A glutamate on one of the target's helices stands out at this site, an acidic side chain beside a patch of alanine, leucine and phenylalanine. The target is 4a-hydroxytetrahydrobiopterin dehydratase from Gammaproteobacteria, possibly a single domain of it, and the binder is a 125-residue nanobody. All structures and outcomes here are predictions from a model, and none has been checked by experiment.

Target sequence: MLVKKFTFDDYETALAFTNAVAELAEAEGHHPKLILEWGLVYVSWWTHKINGLHKNDFICAAKTDLLYQS

Starting nanobody: DVQLVESGGGSVQAGGSLRLSCAASGKLRNIYSMGWFRQAPGKEREGVAAGVRVFDITYYADSVKGRFTVSLDNAENTVYLQMNSLKPEDTALYYCAAFRGLSFRRRSRGTFFYWGQGTQVTVSS

Backbone model:
């Protein structure tokens, strides 16, 4: 799994990011585990079919980083 | 805290072209997309085209696909709409929008959209 923690100043900005990642997931047809907490979002990418990591996991993780960096 | 200034509207005959532009200023943190909405008299505002600021991803309403092109200049925080093969039904007030989603559909409660003042596009037959 590619797991990363993202930090925010409040719940509202963390929620906006969570929804943006969910929209990315739908567009890519590849879906992460998302955990939203106050000021925090955990994003986990992996590929169930191979019980591991595929290049799509790395691509989606990189796009998630770009969303965070704006 | 985001300001949007539109330009490029006007009147044109059917079949003609117009290019809209919108410059954004202010704090763009968590603003993932910029794009265009339109509203004709007596109708609801509808999404036309939008692009994601950090990706080469664009969305179009079905009615404008193949005729309109949205593009973003991230260095200038500017979104453009190239409108070709214009039809009378494209007549509307066109609004620039900046928002926290990746598409122009609402995805969360209290979704923030920042709006420009609108620029009129009129297409005569």
């Amino acid at each position: 799994m590619l797991v990363k923690k993202f930090t925010f100043d409040d719940y509202e900005t963390a929620l906006a990011f969570t929804n943006a990642v969910a929209e990315l997931a739908e567009a890519e047809g590849h879906h992460p585990k998302l955990i939203l907490e106050w000021g925090l979002v955990y994003v986990s990418w992996w590929t169930h079919k191979i019980n591991g990591l595929h290049k799509n996991d790395f691509i989606c993780a990189a796009k998630t980083d770009l969303l965070y960096q704006s | 805290d985001v300001q949007l200034v539109e330009s490029g509207g006007g009147s044109v005959q059917a079949g003609g072209s117009l290019r809209l532009s919108c410059a954004a200023s202010g704090k763009l943190r968590n603003i993932y997309s910029m794009g265009w909405f339109r509203q004709a008299p007596g109708k609801e505002r509808e999404g036309v085209a939008a692009g994601v600021r950090v990706f080469d991803i664009t969305y179009y309403a079905d009615s404008v696909k193949g005729r309109f092109t949205v593009s973003l200049d991230n260095a200038e925080n500017t979104v453009y709409l190239q409108m070709n093969s214009l039809k009378p039904e494209d007549t509307a007030l066109y609004y620039c929008a900046a928002f926290r989603g990746l598409s122009f559909r609402r995805r969360s409660r209290g979704t923030f959209f920042y709006w420009g003042q609108g620029t009129q596009v009129t297409v005569s037959s």

Numbering runs sequentially along each chain, without an antibody scheme. That glutamate, Glu23, starts out hydrogen-bonded to the backbone of the binder's Leu102 and Ser103 in CDR3. CDR2 lies against the target's Lys63, Leu66 and Leu67, while CDR1 reaches this helical stretch as well as the one bearing Glu23. Each variant is built on the incumbent, the best design so far, and compared with it.

## Ser108 to Asp

The binder's Ser108, in CDR3, has no lasting contact with the target. Carrying Asp108, the binder is predicted to bind like the starting design, which stays the incumbent. The aspartate finds no partner either, and a new salt bridge from the binder's Arg106 to target Glu23 brings no net gain.

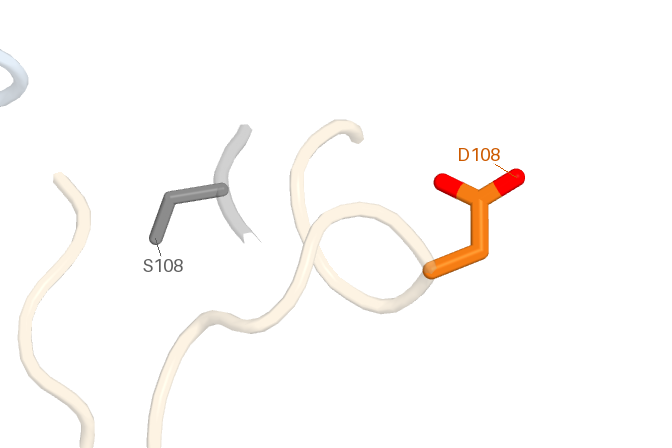
Ser108 to Asp, with no target residue near enough to draw; close-ups show old side chains in gray, new ones in orange and target residues in blue. Each close-up shows one of several predicted models, with close polar atoms joined by dashes; some don't hold up in repeat predictions, and the text doesn't count them.

## Ser108 to Tyr, Gly110 to Ser

Neither of these CDR3 residues holds a contact with the target. Carrying Tyr108 and Ser110, the binder is expected to attach more firmly, and both are kept. Tyr108 rests against target Glu23 and hydrogen-bonds to it, while Ser110 stays free. The binder's Phe112 gains target Ala16, and its Arg100 loses a salt bridge to Glu12. The tyrosine's reach may help, but neither substitution is tested alone.

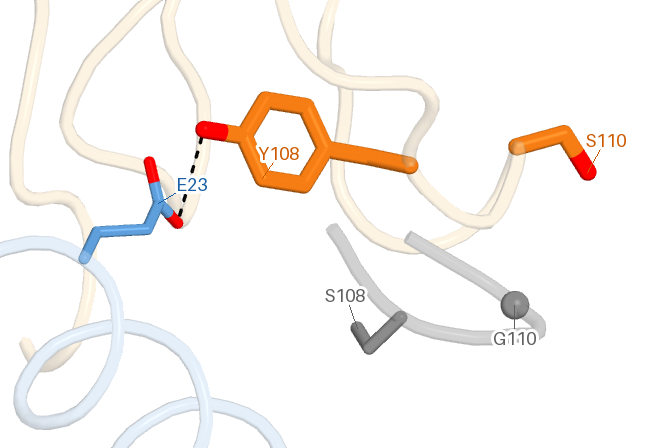
Ser108 to Tyr and Gly110 to Ser, with target Glu23.

## Tyr32 to Phe

Tyr32 in CDR1 sits against the target's Phe17, Ala20 and Leu67. The Phe32 variant performs worse than the incumbent in the model and is dropped. Its ring meets the same residues, so the contacts leave the value of the missing hydroxyl unexplained.

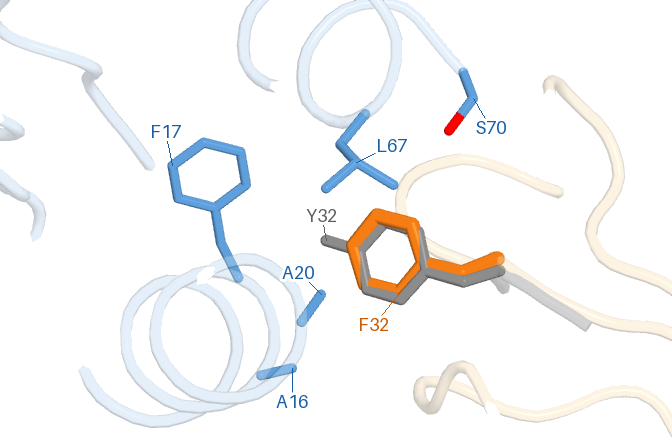
Tyr32 to Phe among target Phe17, Ala20 and Leu67.

## Phe55 to Leu

Phe55 in CDR2 covers the target's Lys63, Leu66 and Leu67. Predicted binding with Leu55 improves, making this the incumbent. Leucine keeps those partners, the binder's Val54 settles against Leu67, and its Tyr108 stops resting on Glu23. A smaller aliphatic side chain probably fits this leucine-rich surface more easily than a rigid ring.

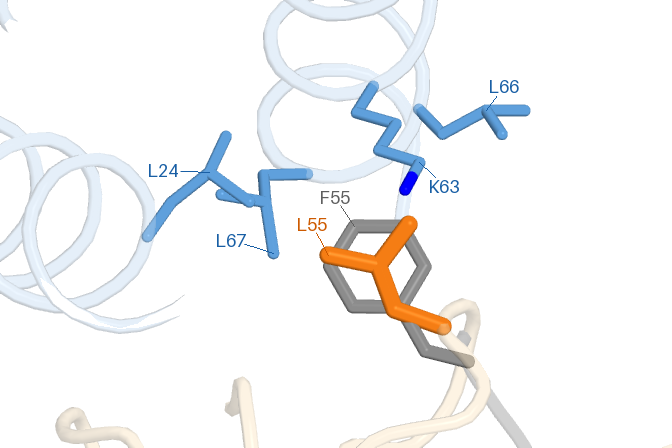
Phe55 to Leu beside target Lys63, Leu66 and Leu67.

## Arg29 to Tyr, Arg109 to Lys

In the incumbent, Arg29 in CDR1 only grazes target Ser70, and Arg109 in CDR3 forms a salt bridge with target Glu12. Carrying Tyr29 and Lys109, the binder is modelled to bind like the incumbent, so neither is adopted. Tyr29 brushes the target's Phe8, Asp9 and Thr13, while Lys109 lets go of Glu12. That bridge seems dispensable, unless the substitutions offset each other.

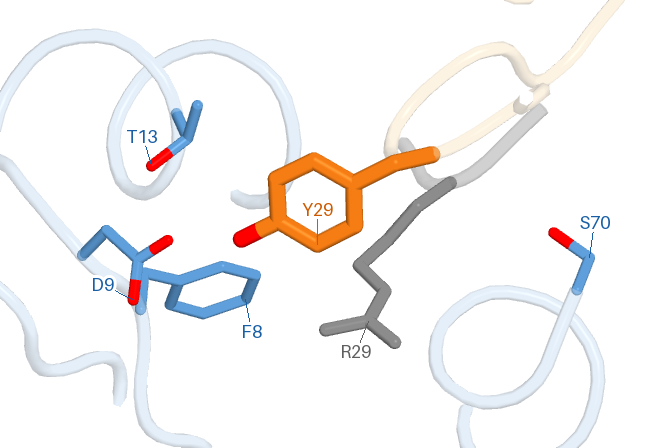
Arg29 to Tyr near target Phe8, Asp9, Thr13 and Ser70.

## Leu55 to Glu

The binder's Leu55 lies on the target's Lys63, Leu66 and Leu67. Carrying Glu55, the binder is expected to attach far less firmly, and leucine stays. The model cannot place this variant reliably. Although Lys63 offers an opposite charge, putting a carboxylate against the target's leucines probably costs more than that pairing could repay.

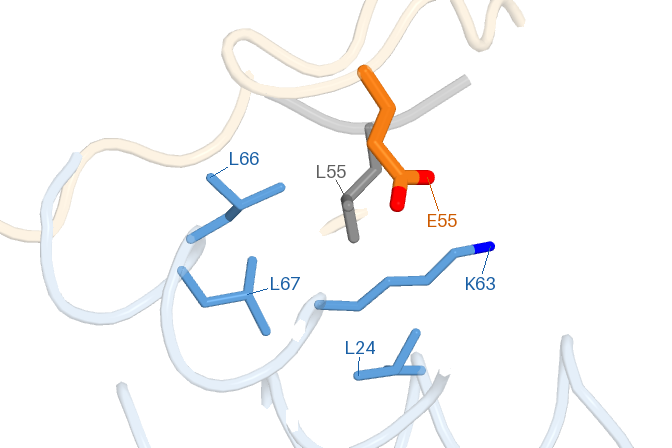
Leu55 to Glu, with target Leu24, Lys63, Leu66 and Leu67.

## Leu102 to Trp

Leu102 in CDR3 nestles among the target's Ala20, Glu23 and Leu24, and its backbone hydrogen-bonds to Glu23. The Trp102 variant is computed to perform far worse than the incumbent and is discarded. No dependable arrangement of the complex emerges. The indole is plausibly too bulky for a spot where the backbone must also lie close to the helix.

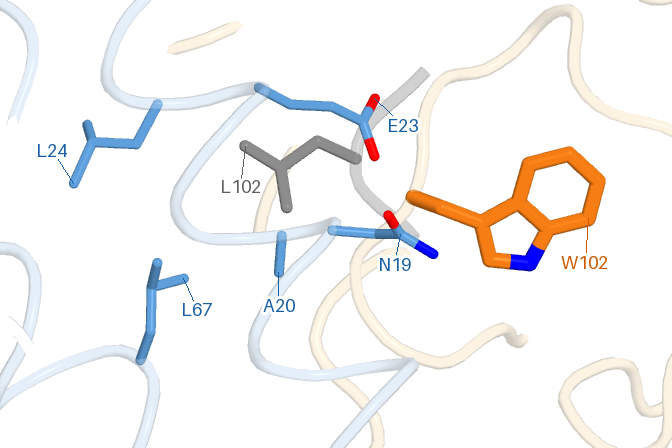
Leu102 to Trp, overlaid on the earlier pose, with target Ala20, Glu23 and Leu24.

## Val54 to Ser

Val54 in CDR2 touches the target's Leu66, Leu67 and Ser70. Modelled binding with Ser54 improves, and the substitution is carried forward. Serine keeps only Leu66 as a partner but adds a hydrogen bond to its backbone. Carbonyls near the end of a helix often lack partners, so a small hydroxyl side chain may be worth more here than extra nonpolar contact.

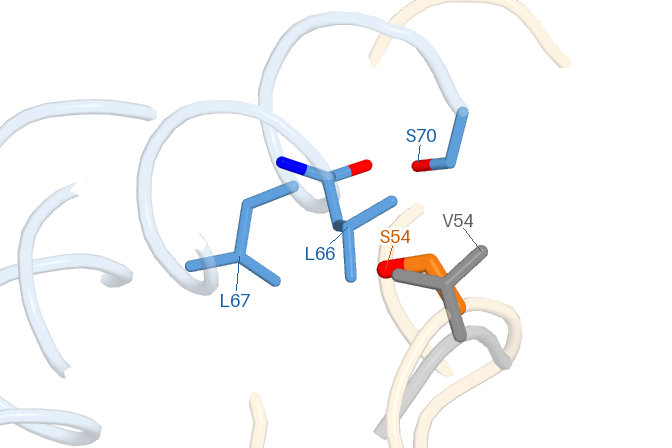
Val54 to Ser beside target Leu66, Leu67 and Ser70.

## Ser54 to Thr

The binder's Ser54 touches target Leu66 and hydrogen-bonds to its backbone. Carrying Thr54, the binder is predicted to bind like the incumbent, and serine remains. Threonine preserves both interactions and also reaches target Ser70. Since it has valine's shape, the result suggests that the hydroxyl matters more than a smaller size.

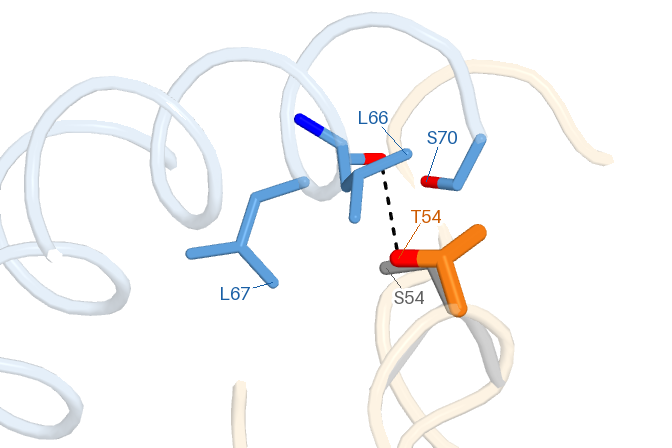
Ser54 to Thr beside target Leu66, Leu67 and Ser70.

## Arg53 to Ser, Arg109 to Gly

Arg53 in CDR2 skims target Ser70, and Arg109 in CDR3 pairs with target Glu12. Carrying Ser53 and Gly109, the binder is expected to attach far less firmly, and both are dropped. Ser53 is out of contact and Gly109 just brushes target Asn19. The binder's Arg100 takes up the bridge to Glu12, and its Tyr108 bonds to Asn19 through a backbone group. The Lys109 variant lost the same bridge without evident harm, so altered loop shape or charge may be responsible; neither substitution can be singled out.

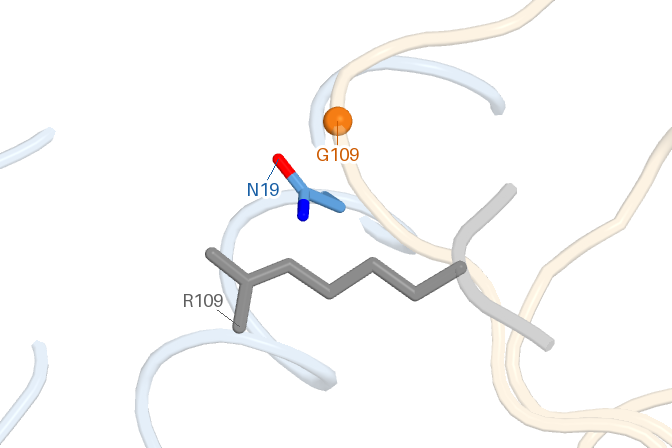
Arg109 to Gly near target Asn19.

## Leu102 to Lys

The binder's Leu102 contacts the target's Ala20, Glu23 and Leu24, with a backbone hydrogen bond to Glu23. The Lys102 variant performs far worse than the incumbent in the model and is set aside. Its position on the target is uncertain. Despite the nearby glutamate, the side chain's space is largely nonpolar, and likely suits a branched hydrocarbon better than a charged amine.

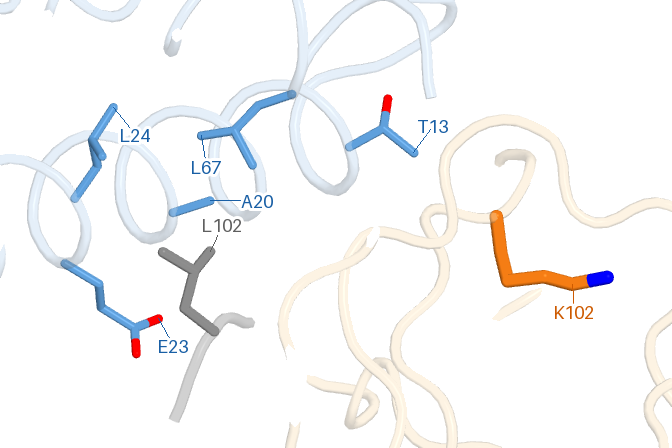
Leu102 to Lys, overlaid on the earlier pose, with target Ala20, Glu23 and Leu24.

## Phe99 to Trp

Phe99, at the start of CDR3, makes no sustained contact with the target. Computed binding with Trp99 improves, giving a new incumbent. Tryptophan also stays off the target, but the binder's Ser103 gains a further hydrogen bond to Glu23. The larger ring may brace the loop from within the nanobody.

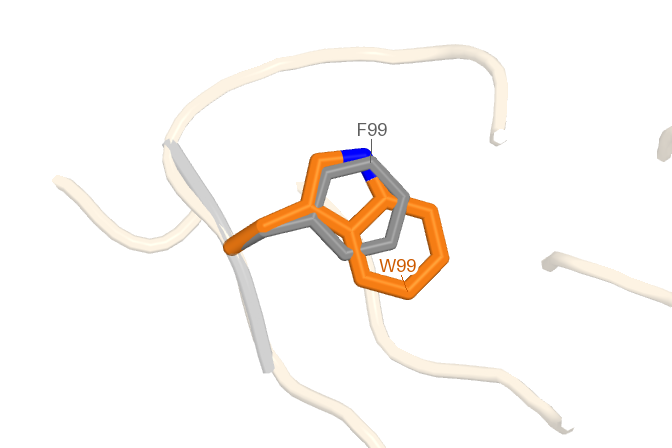
Phe99 to Trp, with no target residue close enough to show.

## Arg29 to Asn

The binder's Arg29 lightly touches the target's Tyr68 and Ser70. Carrying Asn29, the binder is predicted to bind like the incumbent, which is retained. Asparagine gives up those glancing contacts, suggesting that they contribute little.

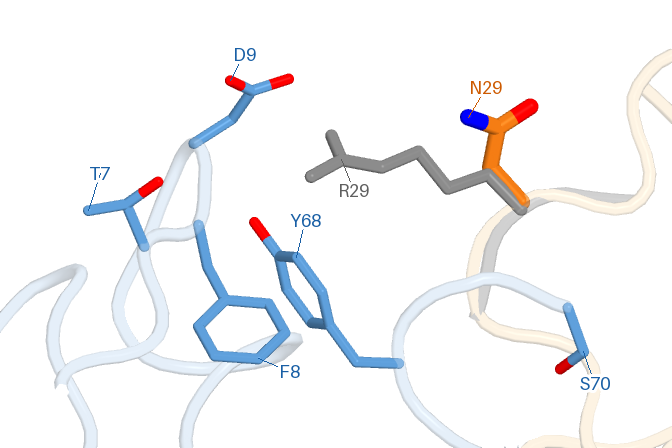
Arg29 to Asn, with target Phe8, Asp9, Tyr68 and Ser70.

## Thr111 to Asp

Thr111 in CDR3 has no regular partner on the target. Carrying Asp111, the binder is expected to attach with about equal firmness, and threonine stays. The aspartate has no partner either. The bridge from the binder's Arg109 to target Glu12 reappears, apparently adding little.

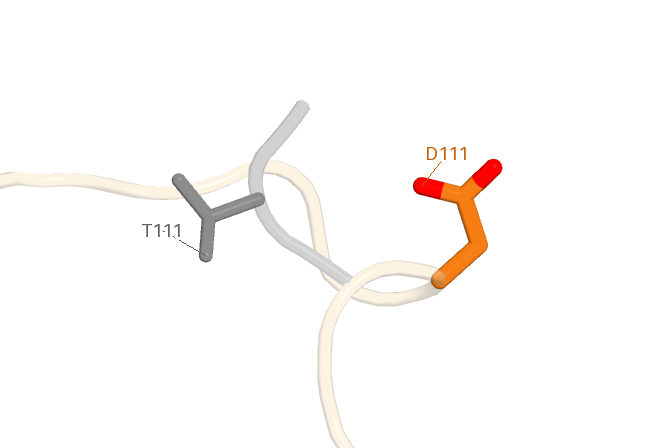
Thr111 to Asp, with no target residue in range.

## Arg107 to Asn

Arg107 in CDR3 forms no persistent contact with the target. The Asn107 variant is modelled to perform on par with the incumbent and is not kept. Asparagine is likewise unengaged, so a positive charge here appears unnecessary.

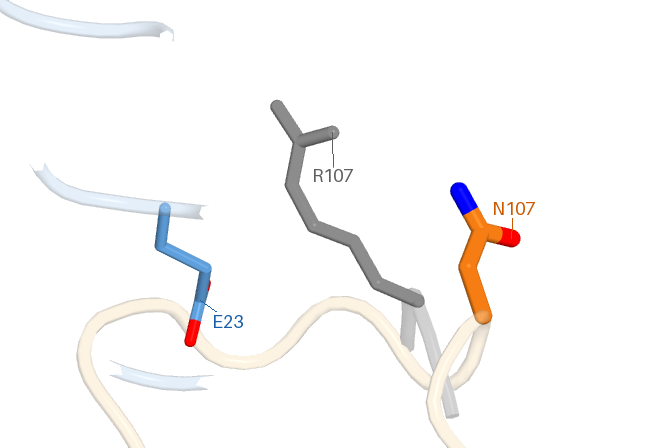
Arg107 to Asn near target Glu23.

## Leu102 to Phe

The binder's Leu102 still lies among the target's Ala20, Glu23 and Leu24, its backbone bonded to Glu23. Predicted binding with Phe102 worsens sharply, so leucine is retained. Phenylalanine keeps all these interactions and adds target Leu67, but the binder's Ser103 loses its extra hydrogen bond to Glu23. The ring may push the loop out of place. Together with the tryptophan and lysine results, this suggests that both size and nonpolar character matter.

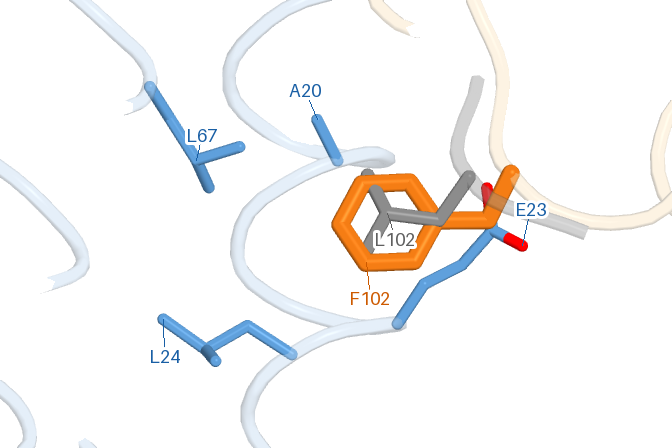
Leu102 to Phe among target Ala20, Glu23, Leu24 and Leu67.

## Arg29 to Lys, Leu55 to Val

The binder's Arg29 grazes the target's Tyr68 and Ser70, while its Leu55 covers Lys63, Leu66 and Leu67. Carrying Lys29 and Val55, the binder is computed to bind like the incumbent, and neither goes forward. Lys29 skims target Asp9 and Ser70. Val55 no longer reaches Leu67, but the binder's Ile57 meets target Ala27, which may compensate for the shorter side chain.

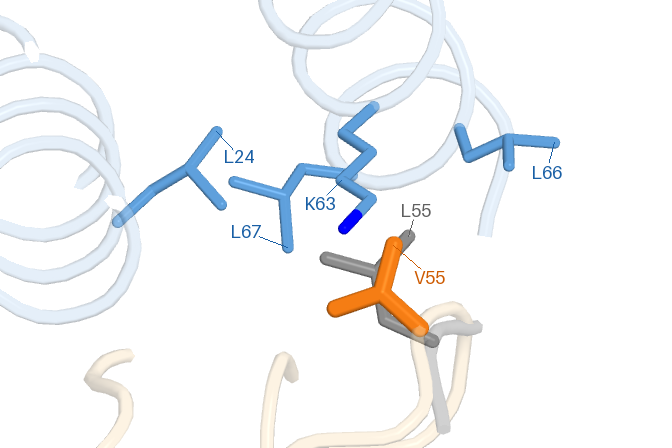
Leu55 to Val, with target Leu24, Lys63, Leu66 and Leu67.

## Leu55 to Phe

This substitution restores the starting residue where the binder's Leu55 meets target Lys63, Leu66 and Leu67. Carrying Phe55, the binder is expected to attach far less firmly, and leucine stays. The ring keeps those partners and adds target Leu24. The binder's Ser54 bonds to Ser70 and its Ser110 engages Leu15 and Asn19, but its Asn30 leaves Thr13. Such scattered changes suggest that the ring shifts the whole nanobody into a poorer fit despite the added contacts.

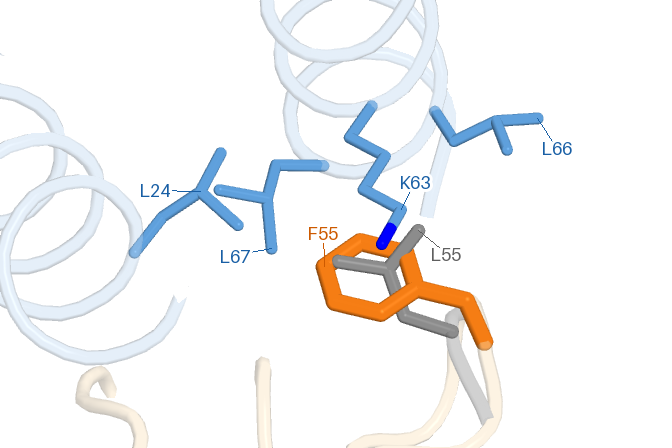
Leu55 to Phe among target Leu24, Lys63, Leu66 and Leu67.

## Tyr32 to Phe, Ser54 to Arg

The binder's Tyr32 rests on the target's Phe17, Ala20 and Leu67, and its Ser54 hydrogen-bonds to the backbone of Leu66. The variant with Phe32 and Arg54 is predicted to perform far worse than the incumbent and is dropped. Phe32 keeps its neighbours, while Arg54 lies against target Leu66 and Ser70 without the backbone bond. The binder's Asn30 also leaves Thr13, and its Ser103 loses a bond to Glu23. Phe32 was unfavorable alone, so arginine's share of the decline is unclear.

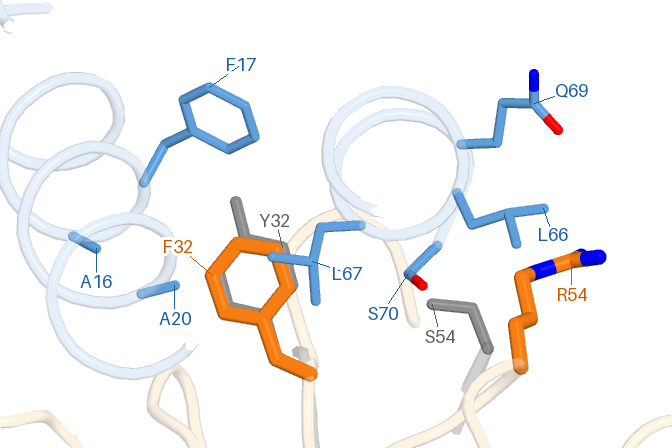
Tyr32 to Phe and Ser54 to Arg, with target Phe17, Ala20, Leu66, Leu67 and Ser70.

## The final design and what the target favors

The best design overall is the Trp99 variant, which also carries Ser54, Leu55, Tyr108 and Ser110. It is predicted to bind far better than the starting nanobody, though confidence in its modelled interface is only moderate.

Final nanobody: DVQLVESGGGSVQAGGSLRLSCAASGKLRNIYSMGWFRQAPGKEREGVAAGVRSLDITYYADSVKGRFTVSLDNAENTVYLQMNSLKPEDTALYYCAAWRGLSFRRRYRSTFFYWGQGTQVTVSS

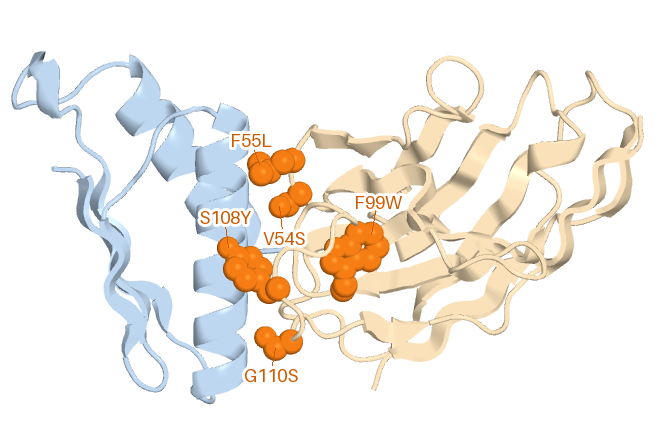
The final complex, with the target pale blue, the binder pale orange and the side chains that differ from the start as orange spheres.

The predictions favor a close fit across the target's helices. On the binder, that means Tyr32 with its hydroxyl against Phe17, Ala20 and Leu67, Leu102 against Ala20 and Leu24, and a modest aliphatic residue at 55 over Lys63, Leu66 and Leu67. Position 54 is best served by serine or threonine, bonding to the backbone of target Leu66. Target Glu23 takes hydrogen bonds from the binder's Leu102 and Ser103, with Trp99 perhaps supporting their loop.

Around this core, the binder's Asn30 touches target Thr13, its Arg100 pairs with Glu12, and its Tyr108, favored together with Ser110, ends up against Asn19. Binder positions 29, 107 and 111 appear tolerant, and salt bridges at the rim come and go with little evident effect. The predictions argue against aromatic rings or the tested charges at 55 and 102, against removing the Tyr32 hydroxyl, and against replacing Arg53 and Arg109 together with small residues.